Changing an antibody Fv against an XRE family transcriptional regulator

The starting design is an antibody Fv whose heavy-chain and light-chain loops rest on a mostly helical surface of an XRE family transcriptional regulator from Caballeronia.

Target: MLSGCHAGGYSVMVTSTVHRAFEPGKLCHPGRLLSEFVLPQLGLSVSQAARDLGVSRQTLHRIFDESAAVTPVMAMRLEALCGIPAMFWLRLQCAHDLGDARTSLTDVLPLIPKYRLSRMAMRQLRAIDGH

Starting design: VH: QVQLVQSGAEVRKPGASVKVSCKASGDSFNEYIYSWVRQAPGQGLEWMGSILVVFGLPAYAQKFQGRVTITADESTSTAYMELSSLRSEDTAIYYCARELKLSRDLGSWGKGTLVTVSS VL: DIQMTQSPSTLSASIGDRVTITCRASEGIDDRFAWYQQKPGKAPKLLIYKASNLFSGAPSRFSGSGSGTDFTLTISSLQPDDFATYYCQQGLDYPLTFGGGTKLEIK

Numbering runs sequentially along each chain. The heavy chain covers target C28, R32 and L33 and the stretch from S35 to F37, while the light chain reaches target E36, P40, S45, V46, R57 and H61. All structures and outcomes here are model predictions, untested by experiment. Each candidate is made from, and compared with, the best design so far, called the incumbent.

What does heavy-chain V53Y do at a CDR-H2 position with no steady target contact? The candidate ranks worse. It cannot be placed reliably on the target, so contacts offer no explanation, though the large ring may disturb the loop.

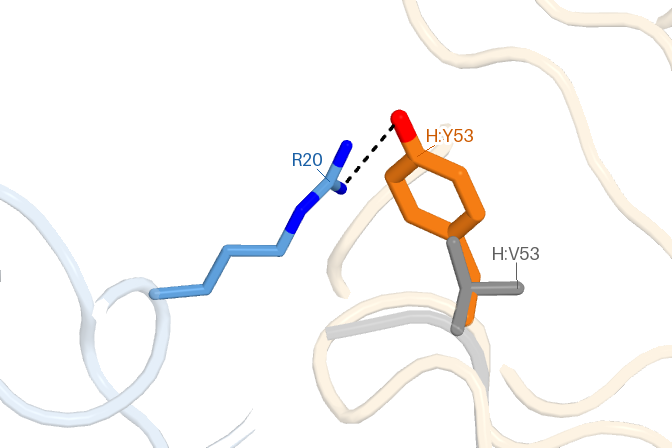
Heavy-chain V53Y is shown with target R20, with the old side chain gray, the new one orange and target residues blue, as in all close-ups. The close-ups each come from a single predicted structure, whose polar contacts are dashed; some don't hold up in repeat predictions, and the text doesn't count them.

Heavy-chain A59, also in CDR-H2, only grazes target E36, so how does A59I fare? Computed binding goes up, and this becomes the incumbent. Isoleucine reaches target F37 and P40, probably covering nonpolar surface that alanine leaves open, although heavy-chain L52 loses touch with E36.

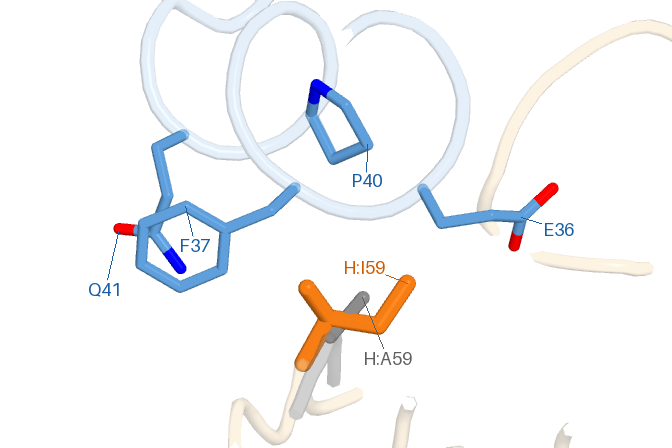
Heavy-chain A59I is shown with target E36, F37, P40 and Q41.

What if heavy-chain I59R replaces that isoleucine while heavy-chain R104H removes the CDR-H3 arginine, which forms a salt bridge with target E36 and a hydrogen bond to the S35 backbone? The candidate scores far below the incumbent. Its placement is uncertain. A charge beside a nonpolar patch or the shorter reach of histidine could each be responsible.

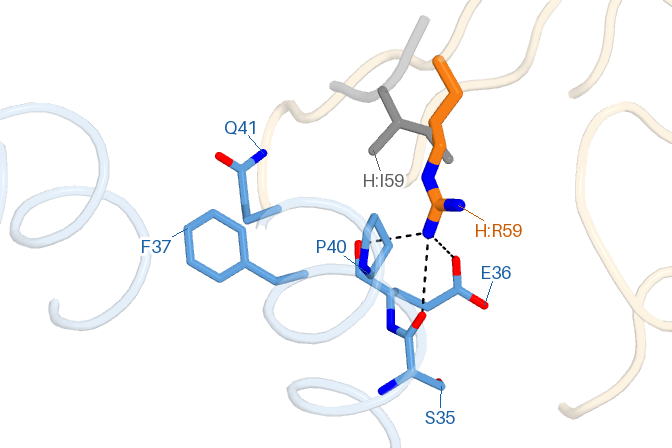
Heavy-chain I59R is shown with target S35, E36, F37, P40 and Q41.

Light-chain I29 in CDR-L1 just brushes target R57. What follows from I29Y? The result is inferior by the score. Tyrosine lies against target V46, R57 and H61, but light-chain G28 and D30 lose their bonds to R57, and light-chain L92 leaves V46. The ring seems to displace useful neighbors.

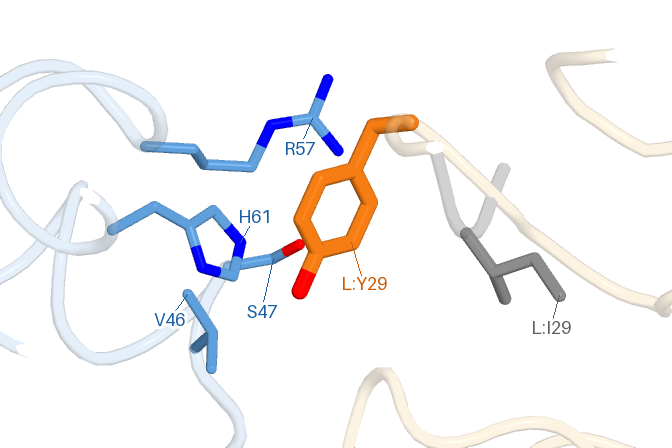
Light-chain I29Y is shown with target V46, S47, R57 and H61, with the old binder laid onto the new pose.

How does heavy-chain I33V, in CDR-H1 against target E36, combine with light-chain L92E, in CDR-L3 against target V46? The pair ranks better, and both changes enter the incumbent. Valine still touches E36, and heavy-chain L52 returns to it. Glutamate keeps V46 while adding a salt bridge to target R57 and a hydrogen bond to H61, although light-chain G28 and D30 give up their hydrogen bonds to R57 and H61, respectively. The charge pairing is a plausible reason, but neither change is tested alone.

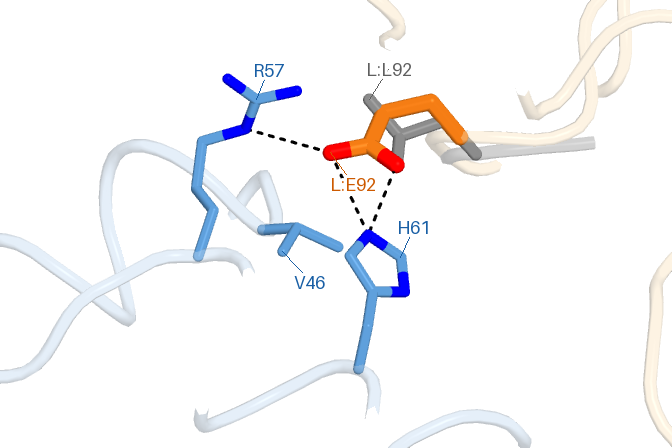
Light-chain L92E is shown with target V46, R57 and H61.

Light-chain R32 rests on target H61, and light-chain Y94 hydrogen-bonds to target E36 while lying against it and P40. What happens with R32L and Y94E together? Computed binding goes down sharply. No dependable pose emerges. Glutamate may repel E36, and leucine cannot offer H61 a polar partner, but the effects cannot be separated.

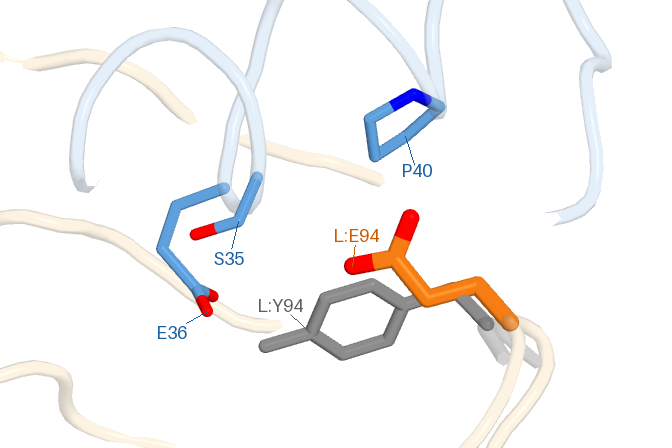
Light-chain Y94E is shown with target S35, E36 and P40, with the variant laid onto the earlier design's pose.

Heavy-chain V33 touches target E36, and heavy-chain R104 bonds to both S35 and E36. What comes of moving the positive charge with V33K and R104L? This candidate scores below the incumbent. Lysine forms a salt bridge with E36, but leucine hardly reaches it and loses the S35 bond. Heavy-chain E99 and L102 gain contacts with target R32, while light-chain E92 leaves V46. The relocated charge apparently cannot replace all that arginine does.

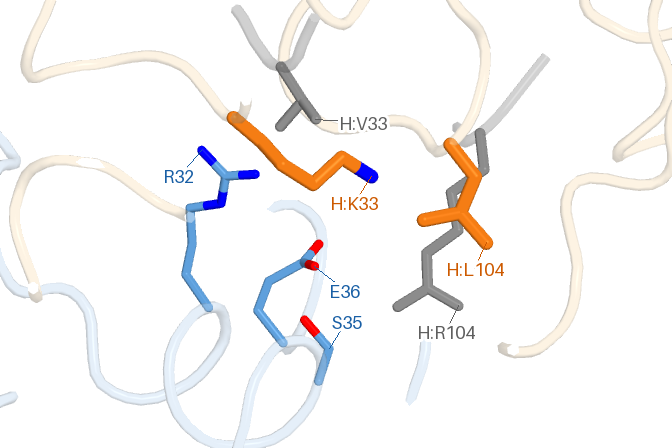
Heavy-chain V33K and R104L are shown with target R32, S35 and E36.

And if heavy-chain R104L, removing those same bonds, accompanies heavy-chain L102F, where leucine touches target D65? The combination ranks worse. Phenylalanine spans target D65 and E66, and CDR-H2 gains contacts with target Q41 and L92, but L104 only skims E36. The missing arginine is again a likely cause, though not an isolated one.

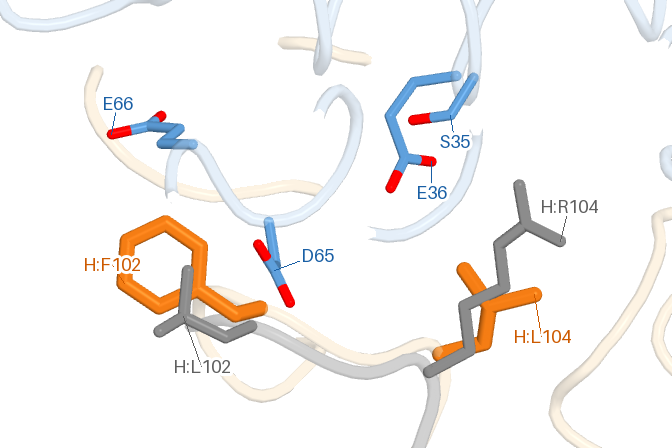
Heavy-chain L102F and R104L are shown with target S35, E36, D65 and E66.

Heavy-chain L57 in CDR-H2 leans on target F37. How does its isomer compare, in L57I? Computed binding goes down. Isoleucine keeps F37, but heavy-chain I59 loses it, and CDR-H3 gains contacts with target R32 and E66. Branching nearer the backbone may spoil the shared fit around F37.

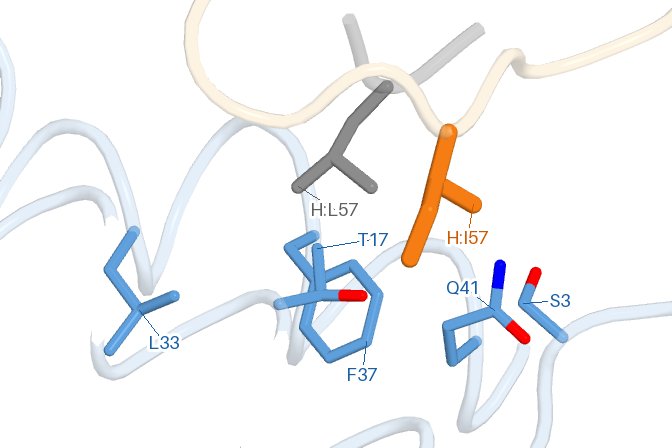
Heavy-chain L57I is shown with target S3, T17, L33, F37 and Q41.

What about the same swap in heavy-chain L52I, where leucine touches target R32, L33 and E36? It is inferior by the score. Isoleucine retains R32 and E36 but misses L33, suggesting that leucine's shape helps it reach this nonpolar partner.

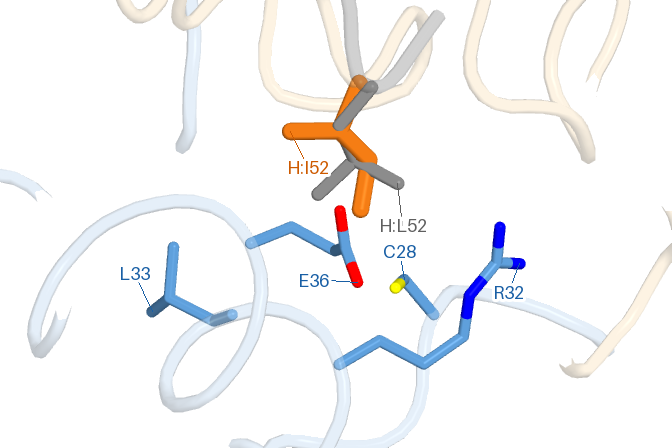
Heavy-chain L52I is shown with target C28, R32, L33 and E36.

Light-chain I29 makes only slight contact with target R57, while light-chain D30 forms a salt bridge with it. Where do I29S and D30N lead? The candidate ranks about level, and the incumbent stays. Serine has no steady contact, asparagine grazes target H61, and the R57 bridges from both D30 and light-chain E92 disappear. Heavy-chain P58 gains a backbone hydrogen bond to target Q41, but other CDR-H2 contacts are lost, so the contacts do not explain the tie.

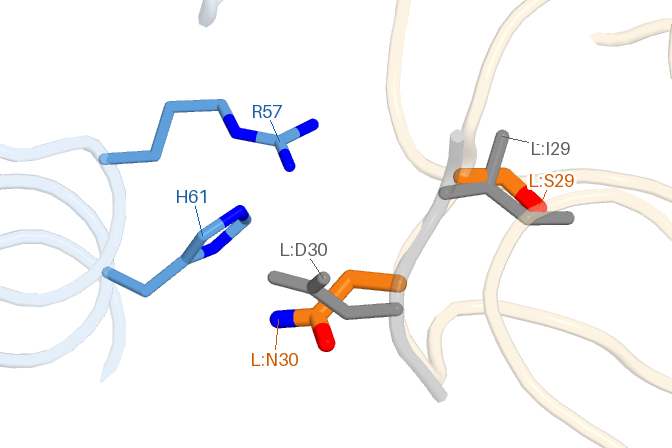
Light-chain D30N and I29S are shown with target R57 and H61.

What does heavy-chain L102G do by removing the side chain that meets target D65? Computed binding is essentially unchanged, and leucine is kept. Glycine scarcely touches D65, but light-chain R32 forms a salt bridge with it and light-chain D30 bonds to target H61, perhaps compensating.

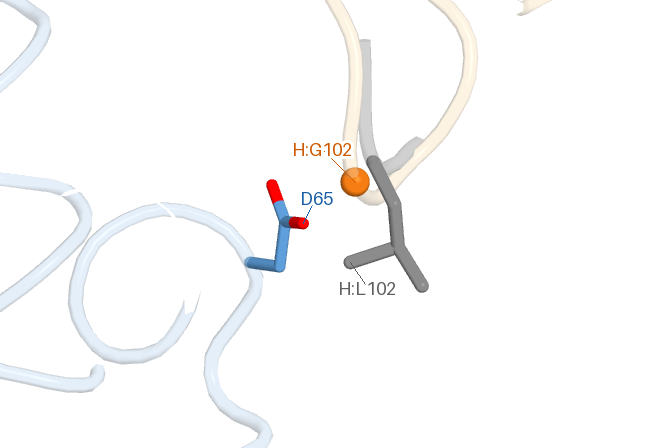
Heavy-chain L102G is shown with target D65.

Heavy-chain E99 in CDR-H3 sits near the like charge of target E36. What is the effect of E99H? It scores above the incumbent and takes its place. Histidine makes no steady target contact, so relief of repulsion is the likely benefit. Heavy-chain P58 also gains a backbone hydrogen bond to target Q41, and heavy-chain L102 shifts from target D65 to R32 and E66.

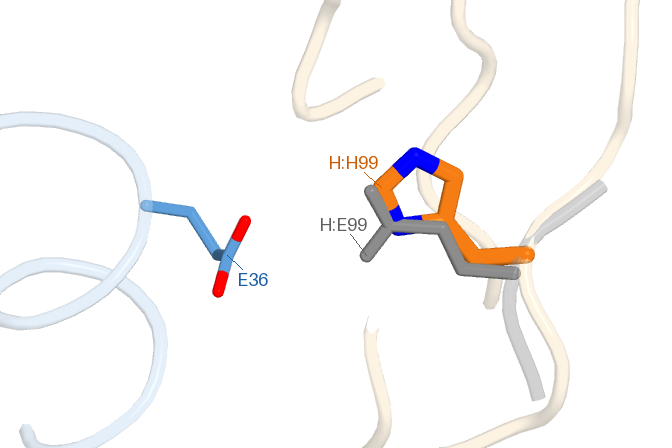
Heavy-chain E99H is shown with target E36.

How does heavy-chain R104F fare alone, replacing the arginine bonded to target S35 and E36? It ranks far worse. The complex cannot be modelled with confidence. Phenylalanine can supply neither bond, and their loss would fit the setbacks of the histidine and leucine candidates too.

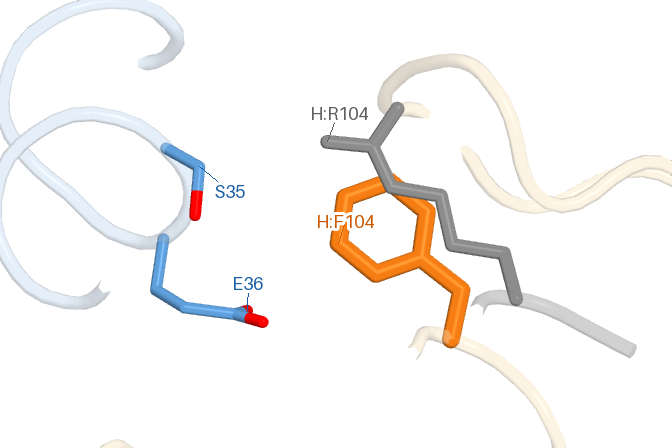
Heavy-chain R104F is shown with target S35 and E36.

What results from heavy-chain L57M, at the contact with target F37, together with light-chain D30W, at the salt bridge to target R57? Computed binding goes down. Methionine keeps F37, while tryptophan trades the bridge for contact with target Q58 and H61. Since the D30N candidate ties without that bridge, tryptophan's bulk or methionine's fit may matter more.

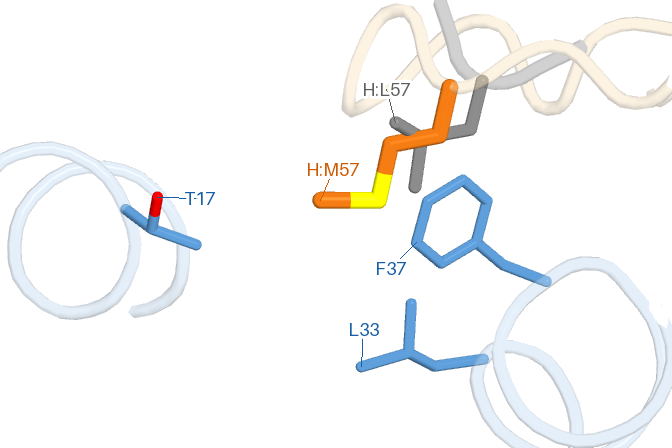
Heavy-chain L57M is shown with target T17, L33 and F37.

The best design carries heavy-chain I33V, A59I and E99H with light-chain L92E. It ranks far better than the start, and its interface is predicted with confidence.

Final design: VH: QVQLVQSGAEVRKPGASVKVSCKASGDSFNEYVYSWVRQAPGQGLEWMGSILVVFGLPIYAQKFQGRVTITADESTSTAYMELSSLRSEDTAIYYCARHLKLSRDLGSWGKGTLVTVSS VL: DIQMTQSPSTLSASIGDRVTITCRASEGIDDRFAWYQQKPGKAPKLLIYKASNLFSGAPSRFSGSGSGTDFTLTISSLQPDDFATYYCQQGEDYPLTFGGGTKLEIK

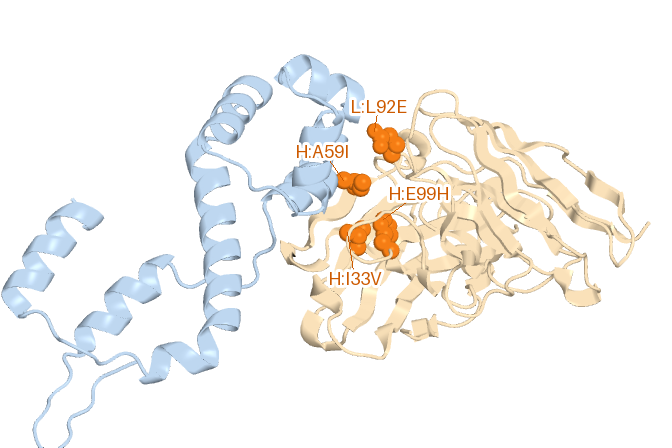
The whole final complex is shown with the target pale blue, the binder pale orange and side chains that differ from the start as orange spheres.

Against this target, the predictions favor arginine at heavy-chain 104 to engage target S35 and E36, and no acid at nearby heavy-chain 99. The nonpolar surface of target L33, F37 and P40 suits leucines at heavy-chain 52 and 57 and isoleucine at 59. Paired changes give more tentative support to glutamate at light-chain 92, facing target R57 and H61, and to keeping light-chain R32 and Y94. Heavy-chain 102 tolerates glycine, and light-chain 29 and 30 tolerate small polar residues. The predictions argue against tyrosine at heavy-chain 53 or light-chain 29, and against extra contacts that cost an established neighbor its fit.